# Side-chain changes in a nanobody against a DUF86 protein

A patch where hydrophobic helix surfaces meet acidic side chains and exposed loop backbone poses a mixed chemical problem. A binder must cover the nonpolar atoms while replacing the hydrogen bonds that polar groups would otherwise make with water. Here the patch belonged to a DUF86 domain-containing protein from Cyanophyceae, and the binder was a 126-residue nanobody.

Target sequence: MLPREPDYLEDMLEAAKLAQYFVNGIDWETFAQDLMRQAAVMRQFTIIGEAARRISPETQGLLTNIPWRKIIGMRNRLTHEYDDLDIQVVWDTVQIALPGLVNTLETILAEVNGEF

Starting nanobody: EVQLVESGGGLVQPGGSLRLSCAASGRTIIRYVMAWYRQAPGKGRELVAGIGVLGRARYADSVKGRFTISRDNAKNTLYLQMNSLRPEDTAVYYCAARESQVNIPVPLPRPPFDYWGQGTLVTVSS

Folding the sequences together gives this model.
Amino acid sequence: MLPREPDYLEDMLEAAKLAQYFVNGIDWETFAQDLMRQAAVMRQFTIIGEAARRISPETQGLLTNIPWRKIIGMRNRLTHEYDDLDIQVVWDTVQIALPGLVNTLETILAEVNGEF
Amino acid sequence: EVQLVESGGGLVQPGGSLRLSCAASGRTIIRYVMAWYRQAPGKGRELVAGIGVLGRARYADSVKGRFTISRDNAKNTLYLQMNSLRPEDTAVYYCAARESQVNIPVPLPRPPFDYWGQGTLVTVSS
């Protein structure tokens, strides 16, 4: 049986890439008025956070370049505080935070999936 | 720095079993990629099994289904359970370790193992 935590990391990567894809070529003004696109991106953030929550504290401690608190906190806000959600924060997360997260996840999975 | 000491080798008949241990000291192995290598007389060292920090294991084709690598981070120990042993498994078995690259921004493609034990002899003979 294969360990399940690499699968959760893959889920985070795929969802992060989809969020980037949904805003590719889109400026802030277009995003701010596109409720469907906003919902699609926020759904990917929820998927990222749920997969992250399934990763053990031991593994989170091993993977120090992933911002676990921010990721899980965003999922919690989307689940419990949606009427306080600032769509600028969603936009900034995709533009500023996700590229680093994608690169970090790709590096981790290359090591995890690579040969010795 | 981590130091590695193998034990559990010995003489066993074909079809028998042995469990090798590799006790680590100096640092916890939790952040280390660990492996077993072996070296038969007159041959180079070859990978037997490896295990990553997230528990994913890899095996040489010659040992799949017969050998199981495992790690116990709480005991700071790596194991190799060897079943259905054959004369061809006769070798000195070495424990090896390298730091995981999961937190390195630009990792090496195939990093070498930096830490090695002194080996334990396994002899499979009638």
């Amino acid at each position: 049986m294969l360990p399940r935590e690499p699968d959760y990391l893959e889920d985070m990567l795929e969802a992060a890439k989809l969020a980037q894809y949904f805003v590719n070529g889109i400026d802030w003004e277009t995003f701010a008025q596109d409720l469907m696109r906003q919902a699609a991106v926020m759904r990917q953030f929820t998927i990222i956070g749920e997969a992250a929550r399934r990763i053990s504290p031991e593994t989170q401690g091993l993977l120090t370049n992933i911002p676990w608190r921010k990721i899980i906190g965003m999922r919690n806000r989307l689940t419990h505080e949606y009427d306080d959600l600032d769509i600028q924060v969603v936009w900034d997360t995709v533009q500023i935070a996700l590229p680093g997260l994608v690169n970090t996840l790709e590096t981790i999975l290359a090591e995890v999936n690579g040969e010795f | 720095e981590v130091q590695l000491v193998e034990s559990g080798g010995g003489l066993v008949q074909p079809g028998g079993s042995l469990r090798l241990s590799c006790a680590a000291s100096g640092r916890t192995i939790i952040r280390y990629v660990m492996a077993w290598y072996r070296q038969a007389p007159g041959k180079g060292r070859e990978l037997v099994a490896g295990i990553g920090v997230l528990g994913r294991a890899r095996y040489a084709d010659s040992v799949k289904g017969r050998f199981t690598i495992s790690r116990d981070n709480a005991k700071n120990t790596l194991y190799l359970q060897m079943n259905s042993l054959r004369p061809e498994d006769t070798a000195v078995y070495y424990c090896a370790a390298r730091e995981s690259q999961v937190n390195i921004p630009v990792p090496l493609p195939r990093p070498p193992f930096d830490y090695w034990g002194q080996g334990t002899l396994v002899t499979v003979s009638s």

All structures and binding effects described here were computed, and none was measured. Numbering is sequential along each chain rather than by an antibody scheme. Each round altered the best design so far, called the parent sequence, within its binding loops, CDR1 to CDR3.

## Round 1: Leu54Ile + Arg98His

Leu54 in CDR2 rested against target Pro6, Thr59 and Val112, while Arg98 in CDR3 formed a salt bridge with target Glu111. Once Leu54Ile + Arg98His was made, the predicted interaction was severely undermined. The variant could not be placed reliably on the target. Histidine, shorter and mostly neutral, probably could not sustain the bridge, although either change could have been responsible.

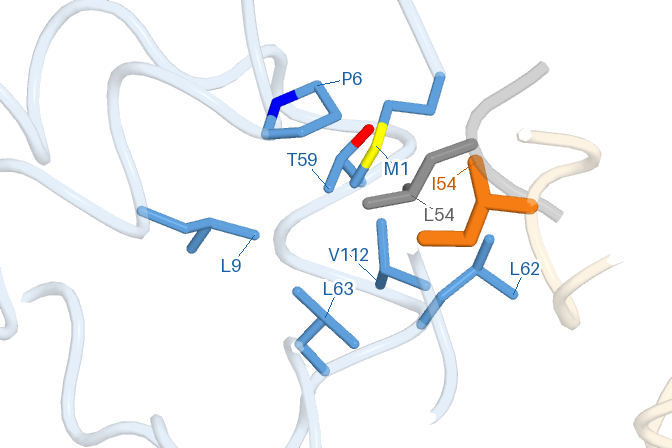
Leu54Ile near target Pro6, Thr59 and Val112, with the old side chain gray, the new one orange and target residues blue. In every panel, a dashed line is a polar contact in that particular model; some don't hold up in repeat predictions, and the text doesn't count them.

## Round 2: Ser100Arg

Ser100 in CDR3 hydrogen-bonded to target Glu111. In silico, Ser100Arg lowered affinity sharply. No dependable binding geometry emerged. Arginine beside a glutamate looks attractive, but a space suited to a small hydroxyl may have had no room for it.

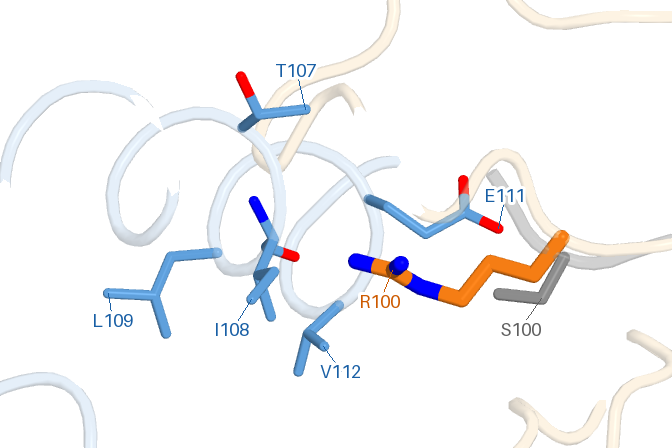
Ser100Arg, laid onto the parent's pose, near target Ile108, Glu111 and Val112.

## Round 3: Arg56Leu + Gln101Lys

Arg56 in CDR2 lay against target Pro6 and hydrogen-bonded to target Asn113, while the backbone of Gln101 in CDR3 bonded to target Glu111. When Arg56Leu + Gln101Lys was assessed, the binder fell far below the parent sequence in predicted binding. Its placement was uncertain. Leucine's side chain cannot form hydrogen bonds, which offered one explanation, but the lysine's effect was not separated.

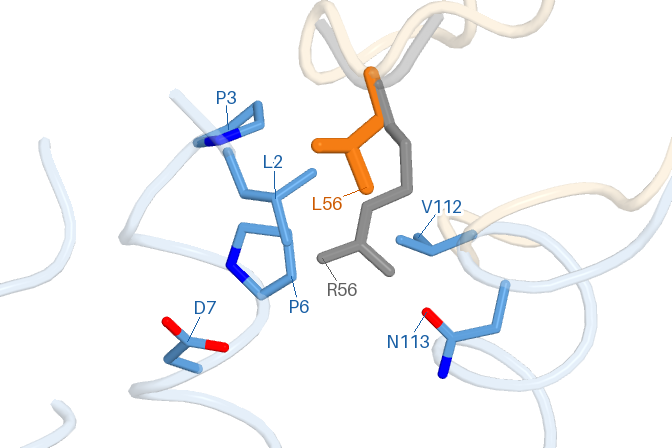
Arg56Leu, laid onto the parent's pose, near target Pro6 and Asn113.

## Round 4: Pro105Asp

Pro105 in CDR3 only grazed target Thr107. Once Pro105Asp was introduced, the modelled interaction persisted essentially unaltered. Aspartate brushed target Asn65 and Thr107, and the binder's framework residue Leu47 lost contact with target Phe116. Position 105 seemed peripheral, and the starting design remained the parent sequence.

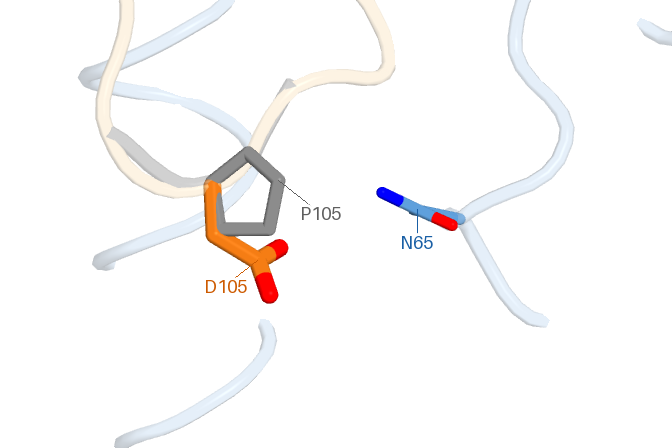
Pro105Asp beside target Asn65.

## Round 5: Gly55Arg

Gly55 in CDR2 made glancing contact with target Pro3. In this model, Gly55Arg appeared to leave the nanobody better at binding, and the change was carried forward. Arginine touched the same proline just as lightly, so the contacts did not explain the gain.

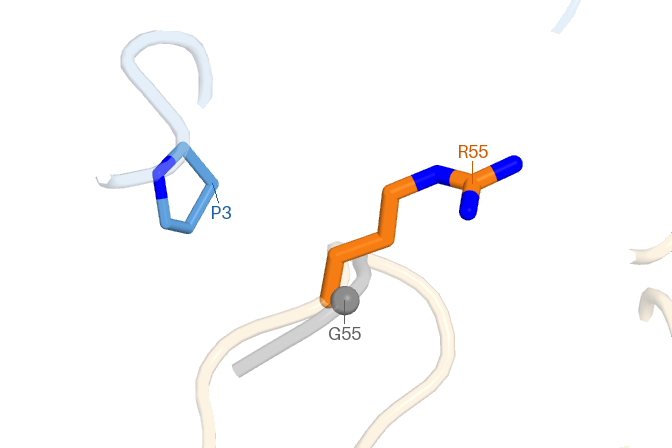
Gly55Arg beside target Pro3.

## Round 6: Arg98Asn + Val102Ala

In CDR3, Arg98 paired with target Glu111, and Val102 nestled among target Leu63, Ile108 and Glu111. With Arg98Asn + Val102Ala made, the computed interaction was badly undermined. No convincing complex was obtained. Removing a charge and shrinking a hydrophobic side chain could each have been costly.

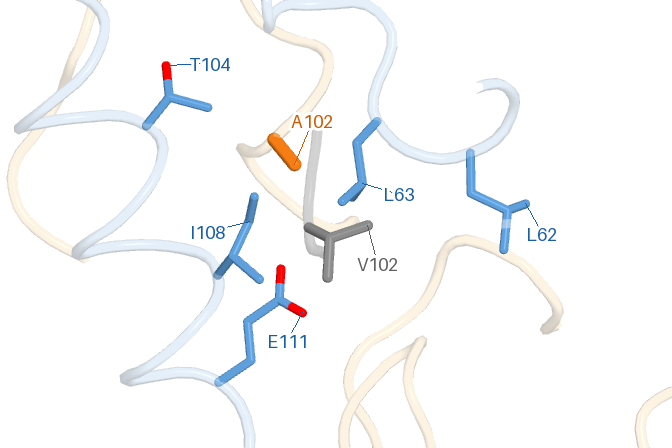
Val102Ala near target Leu63, Ile108 and Glu111.

## Round 7: Val102Tyr

Binder Val102, seated against target Leu63, Ile108 and Glu111, was next changed alone. In silico, Val102Tyr greatly reduced affinity. The nanobody had no well-defined position on the target, plausibly because the aromatic ring was too large for a recess that accommodated valine.

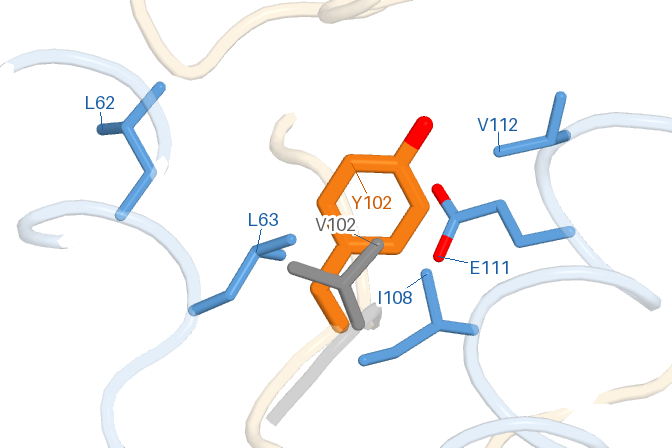
Val102Tyr near target Leu63, Ile108 and Glu111.

## Round 8: Val106Glu + Arg110Pro

Neither Val106 nor Arg110, both in CDR3, touched the target consistently. Once Val106Glu + Arg110Pro was introduced, the predicted interaction strengthened, and both changes joined the parent sequence. Binder Glu106 skimmed target Thr107, and binder Pro110 skimmed target Glu115. The backbone of binder Pro105 also gained a hydrogen bond to the target's Asn103. The loop may have settled into a more suitable shape, since proline restricts backbone motion, but neither change could be credited alone.

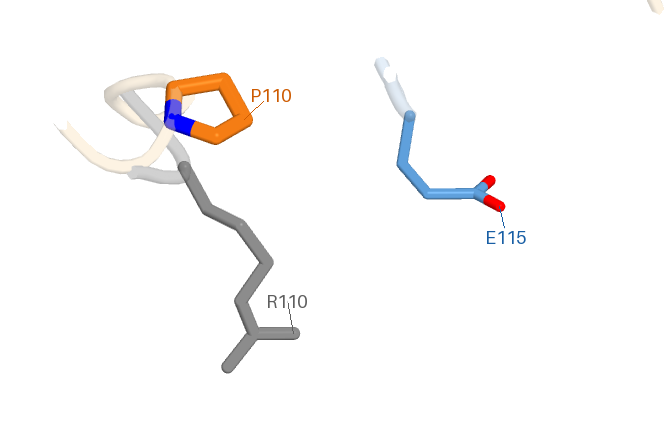
Arg110Pro beside target Glu115.

## Round 9: Arg58Lys

Arg58 in CDR2 hydrogen-bonded to the backbone of target Asn113 and Gly114 and leaned on target Asn113 and Phe116. When Arg58Lys was assessed, the binder was predicted to perform much like the parent sequence, which stayed in place. Lysine kept the backbone bonds and the phenylalanine contact, suggesting that another long, positively charged donor could do the job.

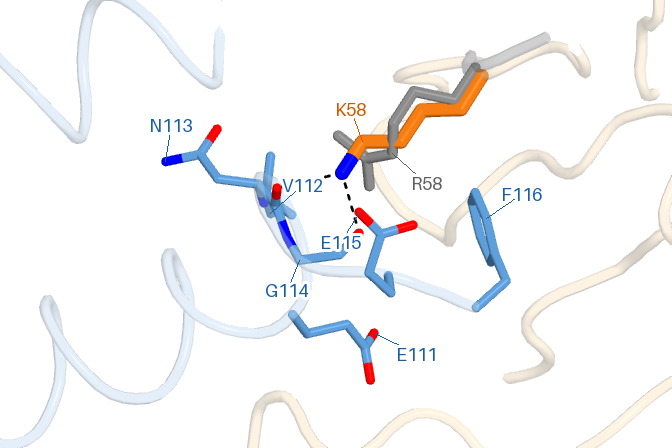
Arg58Lys near target Asn113, Gly114 and Phe116.

## Round 10: Arg31Ile

Arg31 in CDR1 lay along target Leu62 and hydrogen-bonded to its backbone. Once Arg31Ile was introduced, the modelled interaction weakened greatly. Isoleucine scarcely reached that leucine, and binder Leu47 lost contact with target Phe116. A hydrophobic neighbour evidently did not guarantee that a hydrophobic replacement would fit, perhaps because arginine supplied both reach and a polar tip.

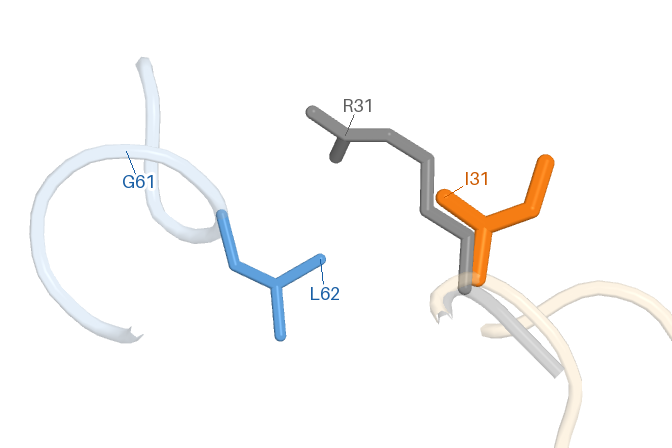
Arg31Ile near target Gly61 and Leu62.

## Round 11: Ile104Ala

Ile104 in CDR3 had only marginal contact with target Asn65 and Thr107. In this model, Ile104Ala appeared to improve binding, and it was kept. Alanine had the same faint contacts, leaving the gain unexplained. Trimming a bulky, little-used side chain may have eased the loop's fit.

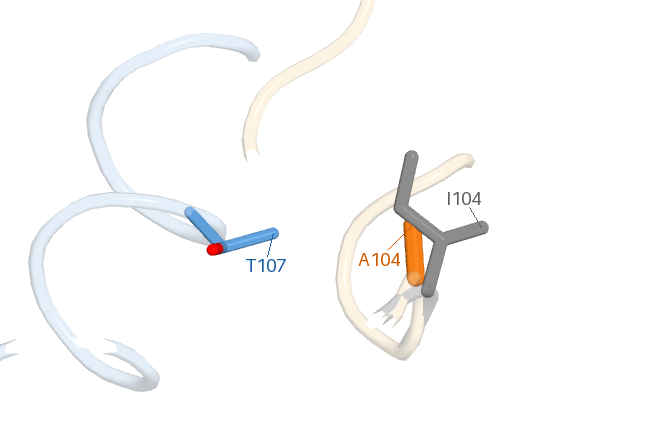
Ile104Ala beside target Thr107.

## Round 12: Arg58Leu + Asn103Thr

Binder Arg58 held the target's tail at Asn113, Gly114 and Phe116. The binder's Asn103, in CDR3, hydrogen-bonded to the backbone of target Leu62 and Thr64, to that threonine's side chain and, through its own backbone, to target Asn65. Once Arg58Leu + Asn103Thr was made, the predicted interaction was severely undermined. No reliable arrangement was found. Both changes threatened hydrogen bonds, since leucine lacks a side-chain donor and threonine has less reach than asparagine, but their shares were unknown.

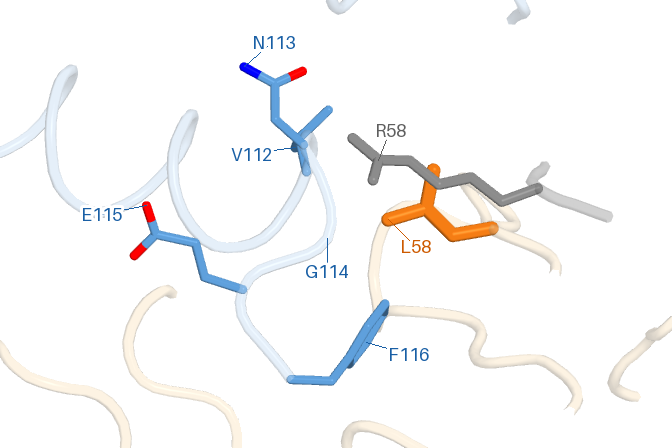
Arg58Leu near target Asn113, Gly114 and Phe116.

## Round 13: Val102Ile + Pro110Arg

Binder Val102 fitted against target Leu63, Ile108 and Glu111, whereas binder Pro110 hardly met target Glu115. In silico, Val102Ile + Pro110Arg lowered affinity. Isoleucine kept the hydrophobic partners but lost the glutamate, and binder Leu54 came away from target Pro6. The restored arginine lay against target Phe116 and bonded to its backbone, so new contacts did not ensure a better design. Extra bulk at 102, the loss of proline or both may have been responsible.

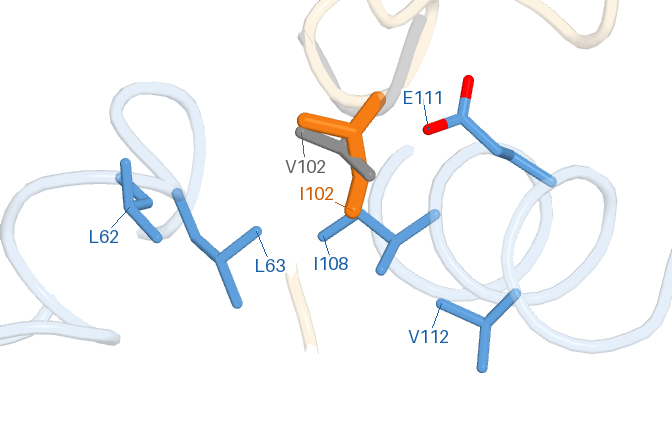
Val102Ile near target Leu63, Ile108 and Glu111.

## Round 14: Asn103His

Binder Asn103 made a web of hydrogen bonds with target Leu62, Thr64 and Asn65. When Asn103His was assessed, the binder underperformed the parent sequence in predicted binding. Histidine kept only the bond to the leucine's backbone, and binder Val102 lost contact with target Glu111. The ring probably could not reproduce the geometry of the small amide.

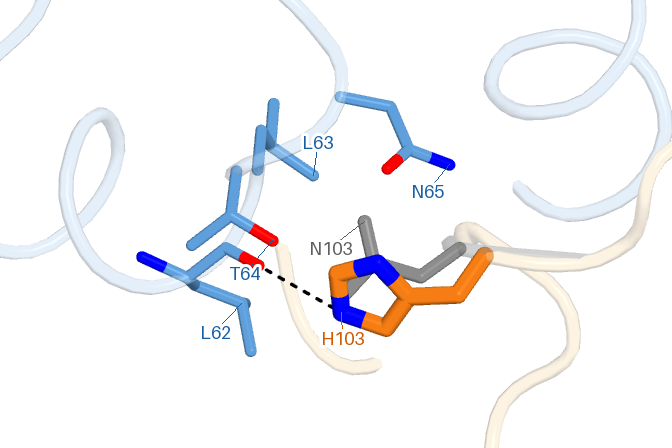
Binder Asn103His near target Leu62, Thr64 and Asn65.

## Round 15: Ile30Ser + Arg58Lys

Ile30 in CDR1 rested on target Glu58, and binder Arg58 engaged target Asn113, Gly114 and Phe116. In this model, Ile30Ser + Arg58Lys appeared to leave binding about the same, and the pair was not kept. Serine lightly touched target Leu62, while lysine again preserved the backbone bonds and the phenylalanine contact. Because Arg58Lys alone had made little difference, the isoleucine probably contributed little.

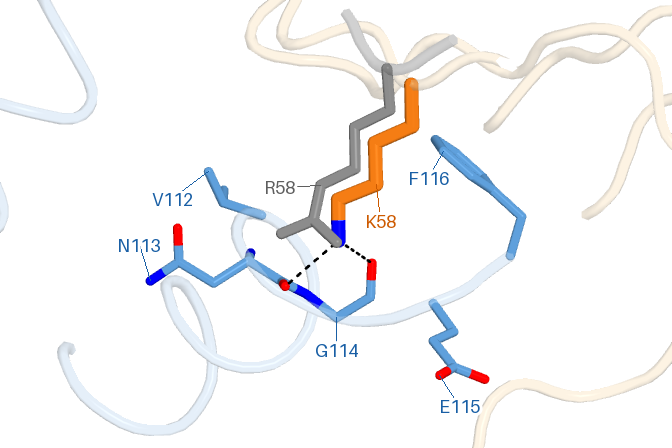
Arg58Lys near target Asn113, Gly114 and Phe116.

## The resulting design

The best design came from round 11 and carried Gly55Arg + Ile104Ala + Val106Glu + Arg110Pro. It was predicted to bind far better than the start, with a confidently modelled interface. Every retained change lay at a position that had made little or no contact with the target.

Final sequence: EVQLVESGGGLVQPGGSLRLSCAASGRTIIRYVMAWYRQAPGKGRELVAGIGVLRRARYADSVKGRFTISRDNAKNTLYLQMNSLRPEDTAVYYCAARESQVNAPEPLPPPPFDYWGQGTLVTVSS

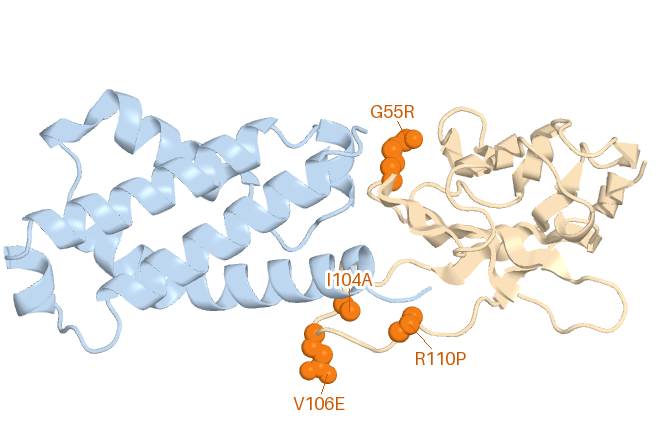
The whole final complex, with the target pale blue, the binder pale orange and the side chains that differ from the start as orange spheres.

## What this target wants from a binder

The predictions favored a CDR3 that met target Glu111 with a long positive side chain at 98, a small hydroxyl at 100 and the backbone of 101. They also favored a compact valine at binder position 102 against target Leu63 and Ile108, and an asparagine at binder position 103 to bond with target Leu62, Thr64 and Asn65.

Around that centre, they favored long hydrogen-bond donors on the binder: arginine at 31 beside target Leu62, and arginine or lysine at 58 for the target's tail. In the best design, binder Leu54 and Arg56 covered target Pro6 and Val112, while binder Val33, Leu47 and Phe113 met target Phe116, although none was tested alone.

The clearest things to avoid in the binder were large side chains at 100 or 102, isoleucine at 31 and histidine at 103. Paired changes also cautioned against removing the positive charge at 56, 58 or 98. Predicted gains came from keeping the central contacts and varying the loop residues at their edges.